Researcher: The target is DNA-binding protein HRm from Rhizobium meliloti: MNKNELVAAVADKAGLSKADASSAVDAVFETIQGELKNGGDIRLVGFGNFSVSRREASKGRNPSTGAEVDIPARNVPKFTAGKGLKDAVN

The starting antibody Fv, numbered sequentially along each chain: VH: QVQLVQSGAEVKKPGASVKVSCKASGYTFNRHAINWMRQAPGQGLEWMGWIVPKKGWPTYADKFQGRVTFTLDTSISTAYMELSRLRSDDTAVYYCAREVVSKNYALDYWGQGTLVTVSS VL: DVVMTQSPLSLPVTLGQPASISCRSSQSLVSFTDKNLLHWYLQKPGQSPQLLIYLASKRASGVPDRFSGSGSGTDFTLKISRVEAEDVGVYYCMQVLQVPYTFGQGTKLEIK

The predicted pose of the binder on its target:
Amino acid sequence: MNKNELVAAVADKAGLSKADASSAVDAVFETIQGELKNGGDIRLVGFGNFSVSRREASKGRNPSTGAEVDIPARNVPKFTAGKGLKDAVN
Amino acid sequence: QVQLVQSGAEVKKPGASVKVSCKASGYTFNRHAINWMRQAPGQGLEWMGWIVPKKGWPTYADKFQGRVTFTLDTSISTAYMELSRLRSDDTAVYYCAREVVSKNYALDYWGQGTLVTVSS
Amino acid sequence: DVVMTQSPLSLPVTLGQPASISCRSSQSLVSFTDKNLLHWYLQKPGQSPQLLIYLASKRASGVPDRFSGSGSGTDFTLKISRVEAEDVGVYYCMQVLQVPYTFGQGTKLEIK
């Protein structure tokens, strides 16, 4: 199922036009992205949690030269499934 | 009324560090990332990175990685940019700006700018 | 890095005449939600930049309707239908699709 098929399914389930369903689906994902970008999280009880963790700065090695290089800290978005979602697929 | 007020102009020698402050008011400080830009005399705008106030986590443009540090004091709604090992080509006006998620990361309010002069 | 290229870099205009500024990106600025992640700023003489247009076409609060933005993908245009003296300054496009955020070189609008 791709994004267009997801929108069509949402339109059918919610009794919405395809245009309204498309706007609603886009707004959900943009809201999640914006909350994570600002360092927040989205907790959907029974479904899962969208969050951000930070990977600390570290040392690596240039594969071409063998020289030590600095790997900067970075933010890692993640999703952790809740019990309801885990149960639904088992 | 949203306002970003920056610290005053600074004159530095090569090899020194500078720390510019950006005090925010008129909005919920932890709901908006603070971006930092600079503008060399007669030149265009250059993005340096951002800091997210809710976590205090910075992201730096690669060019400044290792020389720039973004920090916060949330108790006074203030962001800081510190640039170390200054050189003459770091002479610029430094700006802070508020990022807005609802306008897809547009920078809707900017500080007045802080001139940093590095004597050659 | 996404390279943003503006033209012209200098734009002398007669008061009351239209002006048009081009901004091109080295790659598409369309997000996964079909939005053009391109913003326009005006820096008036001696001032900090101010947001003028966001998402290629939406006017920021307080921006007169003589300003309009258009374009999609890699080609964007800012238009001023009738230039006023207060429109003097440097116009910058900015992409926010990916880090690092990047600006065009700027277009200096002057009254001739």

Modeller: All structures and binding outcomes here are computed predictions rather than measurements.

Researcher: Heavy K54 forms a salt bridge with target E35, heavy V101 rests on target G34, and light D34 grazes target K3. After heavy K54→R + heavy V101→P + light D34→G, how well does the antibody bind?

Modeller: Less well than before, by prediction, so the starting design stays. Arginine keeps the salt bridge, but proline and glycine make no lasting contact, and heavy Y105 loses its hydrogen bond to target Q33. Proline may distort CDR-H3.

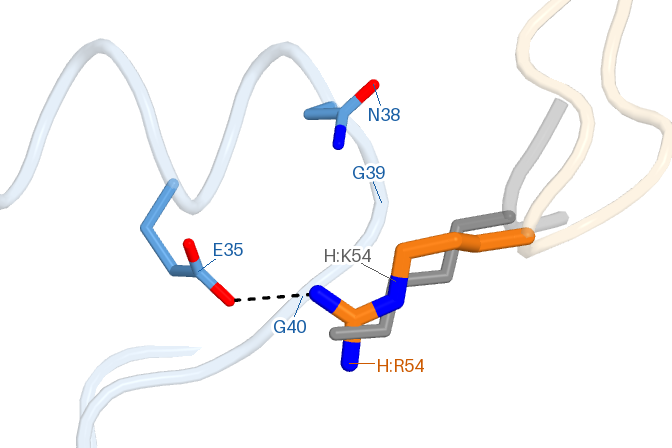
Heavy K54→R near target E35, N38, G39 and G40, with the old side chain gray, the new one orange and target residues blue. Each close-up shows one of several predicted models, with close polar atoms joined by dashes; only those that persist from model to model count as bonds in the text.

Researcher: Heavy A33 in CDR-H1 just reaches target N38, and heavy V52 in CDR-H2 lies against it. Gain, loss or no change from heavy A33→L + V52→N?

Modeller: A predicted gain, making this the best design so far. Leucine covers target K37 and N38. The asparagine and heavy P53 and K54 also meet N38, K54 adding a backbone hydrogen bond. Leucine plausibly fills space alanine left empty, though either substitution could contribute.

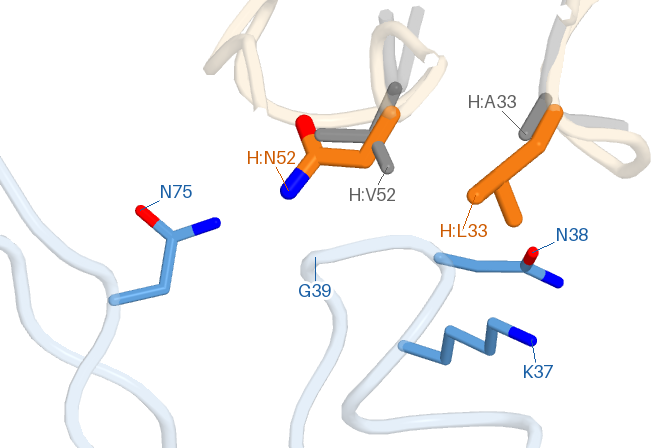
Heavy A33→L + V52→N beside target K37 and N38.

Researcher: In CDR-H3, heavy V100 has no stable contact, while V101 touches target G34. Is heavy V100→N + V101→A worth synthesizing for tighter binding?

Modeller: Probably not; predicted binding looks unchanged. Neither new residue holds onto the target, suggesting that valine's contact with G34 is dispensable.

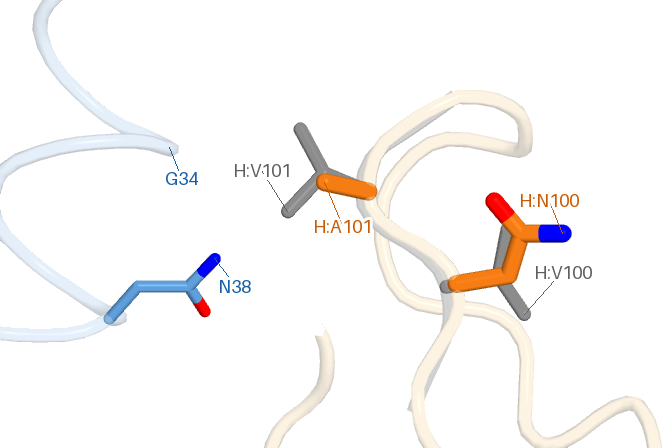
Heavy V100→N + V101→A with target G34 and N38.

Researcher: In CDR-L1, light T33 touches target D26 and hydrogen-bonds to target E30, with which light K35 forms a salt bridge. How is binding after light T33→H + K35→H?

Modeller: It is predicted to weaken. Light H33 bonds to target Q33 instead, and light H35 offers E30 only a hydrogen bond. Mostly neutral histidine is probably a poorer partner for this acidic patch.

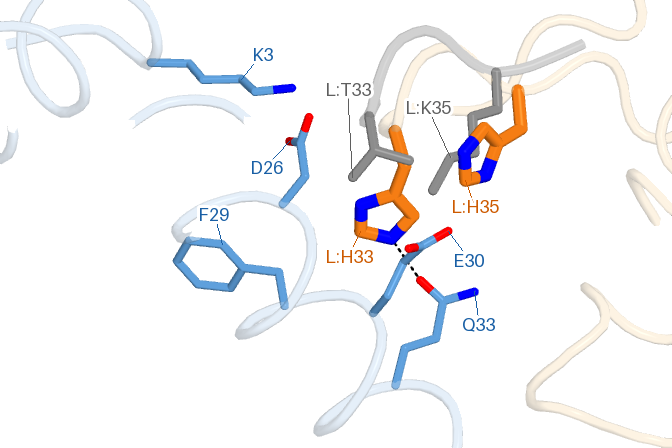
Light T33→H + K35→H near target D26, E30 and Q33.

Researcher: Heavy L33 contacts target K37 and N38, heavy N52 contacts N38, and heavy N104 skims target E30. Gain, loss or no change from heavy L33→I + N52→T + N104→L?

Modeller: No predicted change. Isoleucine and threonine preserve those contacts and leucine settles against E30, but heavy P53 and K54 leave target N38. The effects may cancel.

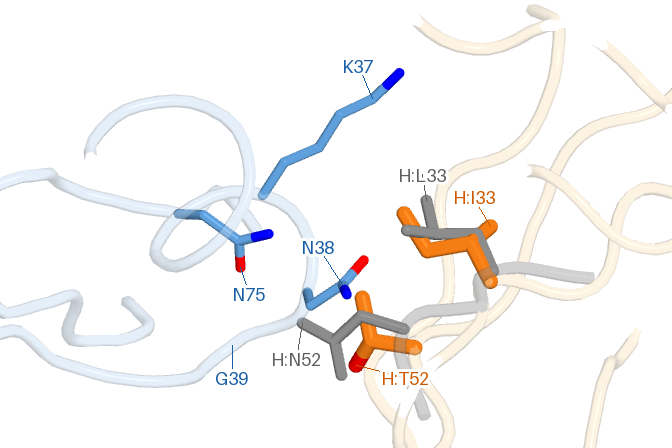
Heavy L33→I + N52→T beside target K37 and N38.

Researcher: Would heavy N52→Q + N104→K, at those same contacts with target N38 and E30, be worth making?

Modeller: Probably not; modelled binding is about the same. Glutamine extends to target G39 and lysine hydrogen-bonds to target Q33, perhaps offsetting heavy K54's lost bonds to target E35 and N38.

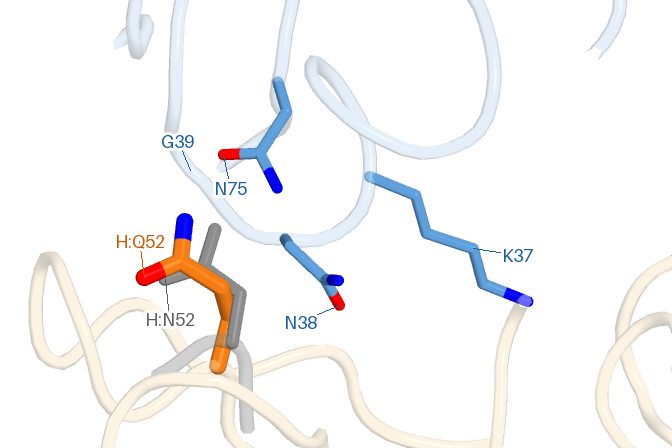
Heavy N52→Q beside target N38 and G39.

Researcher: Heavy N52 sits against target N38, and heavy V101 against target G34. How well does the heavy N52→V + V101→S mutant bind?

Modeller: About as well as before, by prediction. Valine still meets N38, while serine hardly reaches G34. Heavy K54's backbone bond to N38 disappears, so it may be worth little.

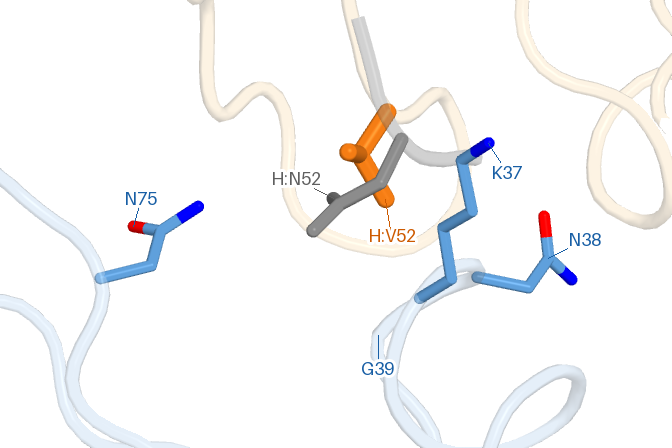
Heavy N52→V near target K37 and N38.

Researcher: In CDR-H2, heavy W57 spans target strand residues V52, S53, R54 and N75, and heavy P58's backbone bonds to that R54. Gain, loss or no change from heavy W57→L + P58→D?

Modeller: A predicted loss. Aspartate adds a salt bridge to target R54, but leucine misses target S53. The new polar contacts apparently cannot replace tryptophan's broad ring or proline's rigidity.

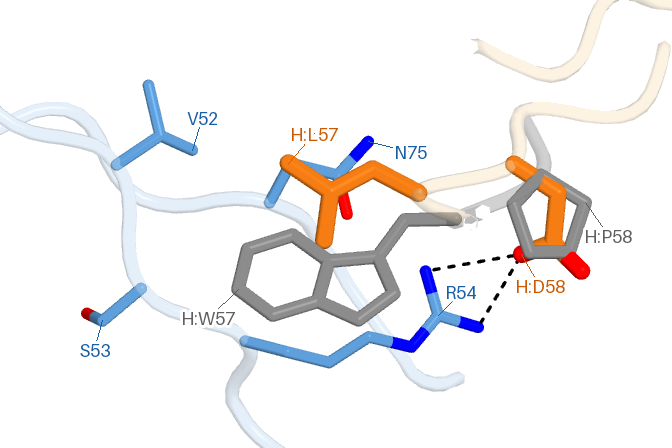
Heavy W57→L + P58→D against target V52, S53, R54 and N75.

Researcher: Returning to the residues on target N38 and G34, is heavy N52→V + V101→A worth synthesizing?

Modeller: Likely yes, for a slight predicted gain; it becomes the best design so far. Valine keeps the N38 contact, and alanine brushes G34 and N38. Only heavy position 101 distinguishes this from the serine mutant, so alanine seems marginally preferable, though the contacts hardly explain why.

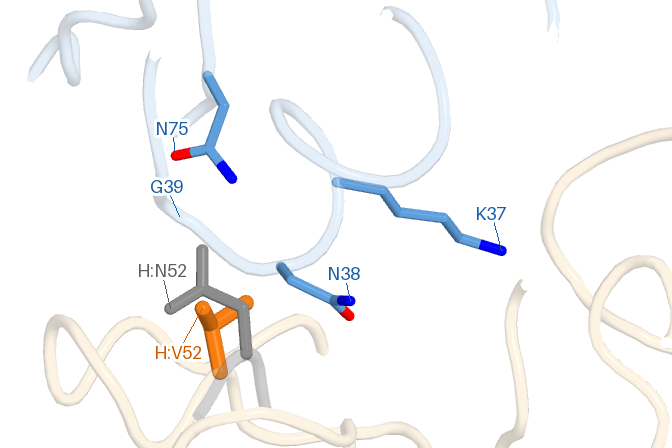
Heavy N52→V with target K37, N38 and G39.

Researcher: Heavy W57 covers the target strands, while heavy E99 and light K35 form salt bridges with target K37 and E30, respectively. How is binding after heavy W57→T + heavy E99→Y + light K35→R?

Modeller: Far weaker, in the prediction. Threonine reaches only target R54, and tyrosine touches K37 without pairing its charge, although arginine retains the E30 bridge. Both heavy substitutions are plausible causes.

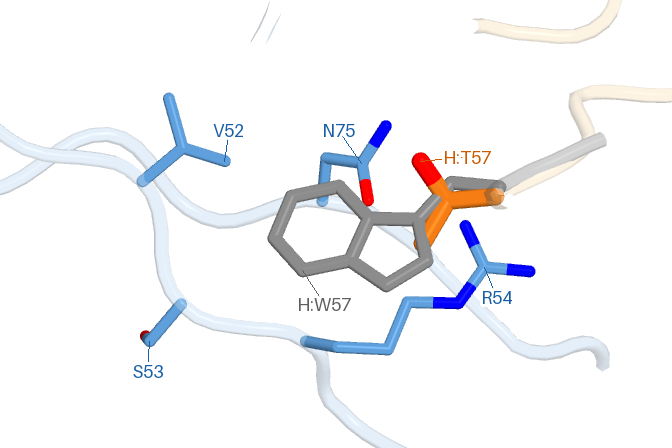
Heavy W57→T near target V52, S53, R54 and N75.

Researcher: Light F32 leans on target F29 and bonds through its backbone to target K3, which light D34 grazes. Gain, loss or no change from light F32→D + D34→Y?

Modeller: A computed loss. Aspartate scarcely reaches K3, and tyrosine only skims target D26. Giving up the aromatic contact and backbone bond probably hurts.

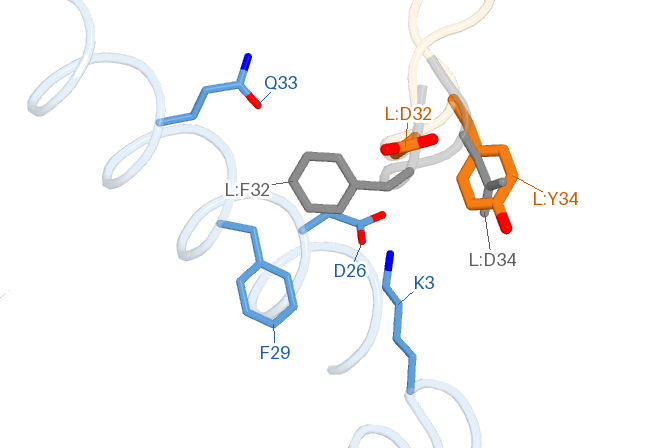
Light F32→D + D34→Y near target K3, D26 and F29.

Researcher: Light L29 has no lasting contact, while light T33 engages target D26 and E30. Is light L29→T + T33→N worth making?

Modeller: No, it is expected to bind worse. Asparagine hydrogen-bonds to target K3, D26 and E30, but light F32 loses its bond to K3. Light L29 may support the loop's shape, which extra hydrogen bonds need not compensate for.

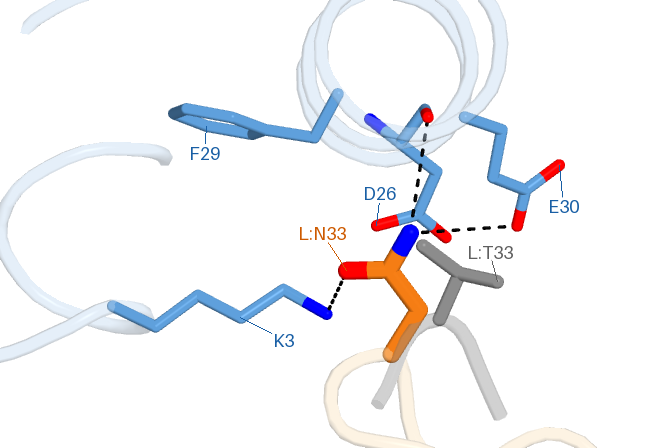
Light T33→N beside target K3, D26 and E30.

Researcher: Heavy V52 touches target N38, and heavy K54 pairs with target E35. How well does heavy V52→Q + K54→R bind?

Modeller: Less well than the best design so far, by prediction. Both contacts survive and both new residues reach target G39, but heavy L33 loses N38 and heavy K55 no longer rests on G39. The longer side chains may crowd their neighbours.

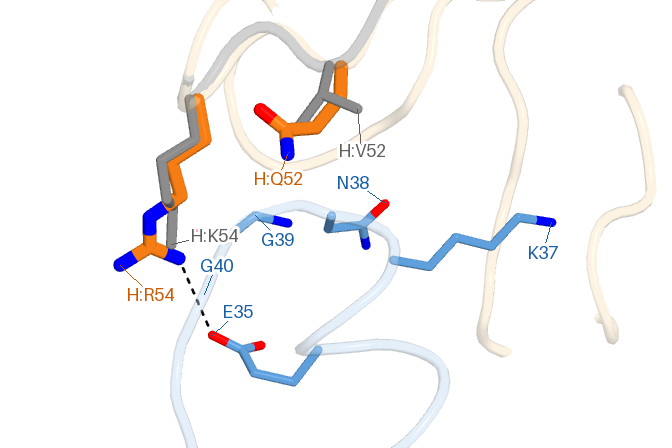
Heavy V52→Q + K54→R near target E35, N38 and G39.

Researcher: With heavy V52 on target N38 and light T33 bonded to target E30, is heavy V52→Y + light T33→H a gain, a loss or neither?

Modeller: A large predicted loss. Tyrosine moves to target K37 and N75, histidine bonds to target Q33 instead of E30, and heavy K54 and K55 lose bonds to target E35 and G39. Tyrosine may be too bulky here.

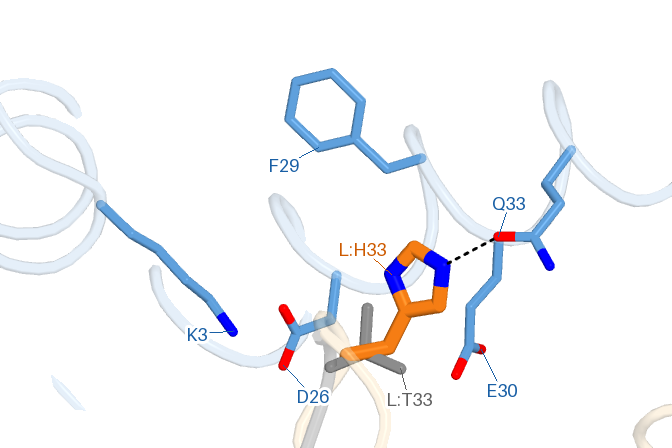
Light T33→H near target F29, E30 and Q33.

Researcher: Light T33 and K35 both bond to target E30. Does light T33→H + K35→T merit synthesis?

Modeller: No, predicted binding is worse. Histidine again turns to target Q33, and the new threonine hardly reaches E30. Losing both bonds to that glutamate is the likely cost.

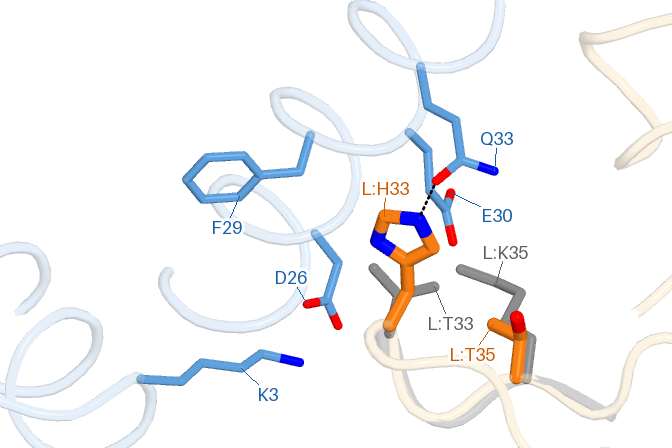
Light T33→H + K35→T around target E30 and Q33.

Researcher: Heavy L33 and V52 together cover target K37 and N38, and heavy E99 pairs with that lysine. How is binding after heavy L33→N + V52→Q + E99→Y?

Modeller: It is predicted to be much weaker. Asparagine and glutamine bond to the target backbone, but leucine's packing and the salt bridge vanish. Both mutants containing heavy E99→Y fare very poorly, suggesting the charge matters, though neither isolates it.

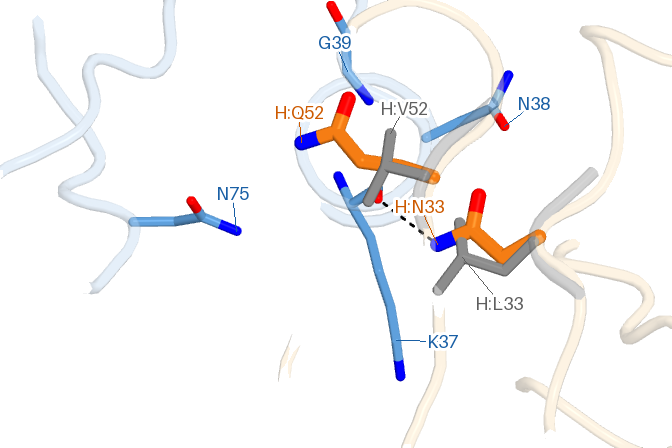
Heavy L33→N + V52→Q beside target K37, N38 and G39.

Researcher: Heavy N104 skims target E30; heavy K103 and light A60 have no stable contact. Gain, loss or no change from heavy K103→L + heavy N104→L + light A60→F?

Modeller: A slight predicted gain, giving a new best design so far. Only heavy L104 of the three meets the target, lying against E30, while heavy K54 loses its salt bridge. Packing along glutamate's carbon chain may help, but the same leucine appeared in an earlier neutral mutant, so credit is uncertain.

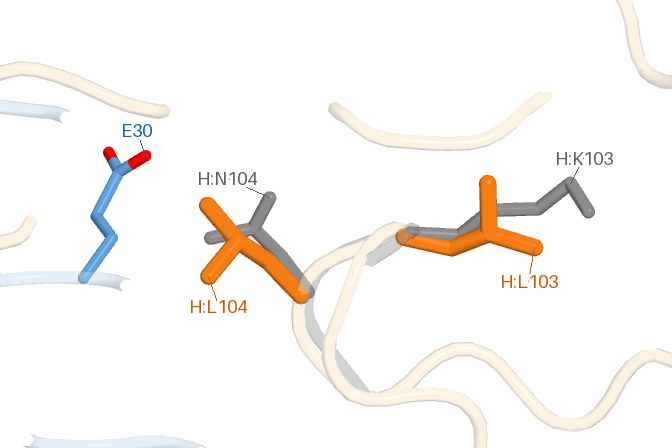
Heavy K103→L + N104→L with target E30.

Researcher: Heavy L33 covers target K37 and N38, heavy W57 the strands, and light F32 target K3 and F29. Is heavy L33→Q + heavy W57→S + light F32→W worth synthesizing?

Modeller: No, it is expected to bind far worse. Glutamine hydrogen-bonds to K37 and the new tryptophan keeps F29, but serine loses hold of the strands and heavy P58 loses its bond to target R54. Uncovering the strands probably contributes heavily.

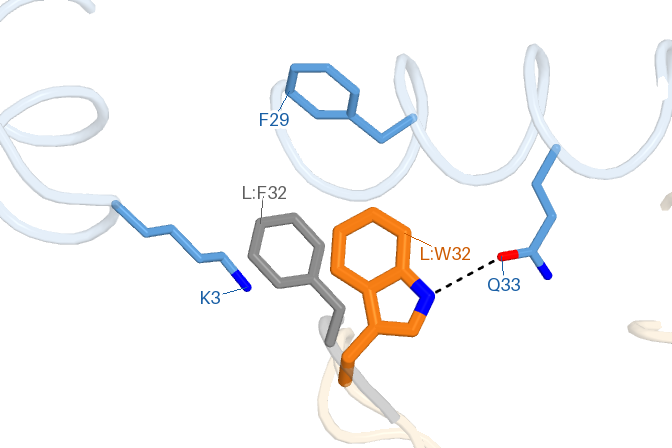
Light F32→W near target K3, F29 and Q33.

Researcher: Which design is best overall?

Modeller: The one carrying heavy A33→L + V101→A + K103→L + N104→L and light A60→F. It has a confidently modelled interface and is predicted to bind far better than the start: VH: QVQLVQSGAEVKKPGASVKVSCKASGYTFNRHLINWMRQAPGQGLEWMGWIVPKKGWPTYADKFQGRVTFTLDTSISTAYMELSRLRSDDTAVYYCAREVASLLYALDYWGQGTLVTVSS VL: DVVMTQSPLSLPVTLGQPASISCRSSQSLVSFTDKNLLHWYLQKPGQSPQLLIYLASKRFSGVPDRFSGSGSGTDFTLKISRVEAEDVGVYYCMQVLQVPYTFGQGTKLEIK

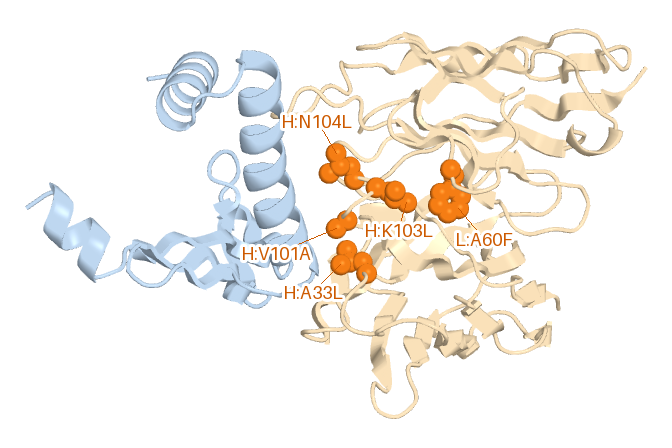
The whole final complex, with the target pale blue, the binder pale orange and side chains that differ from the start as orange spheres.

Researcher: What does this target want from a binder?

Modeller: The predictions favor enclosing target K37 and N38 with an aliphatic residue at heavy 33, a compact one at heavy 52, aromatic heavy W50 and Y105, and the negative charge of heavy E99. They favor broad rings at heavy 57, over the strands, and light 32, against target F29. Target E30 suits a hydrogen bond from light T33, a positive charge at light 35 and possibly leucine at heavy 104. Alanine suffices at heavy 101.

They disfavor shrinking heavy W57, polar residues at heavy 33, a bulky ring at heavy 52, histidine at light 33, and breaking the salt bridges to target K37 or E30. Because substitutions came in groups, these preferences are inferences, but new hydrogen bonds repeatedly fail to make up for lost packing.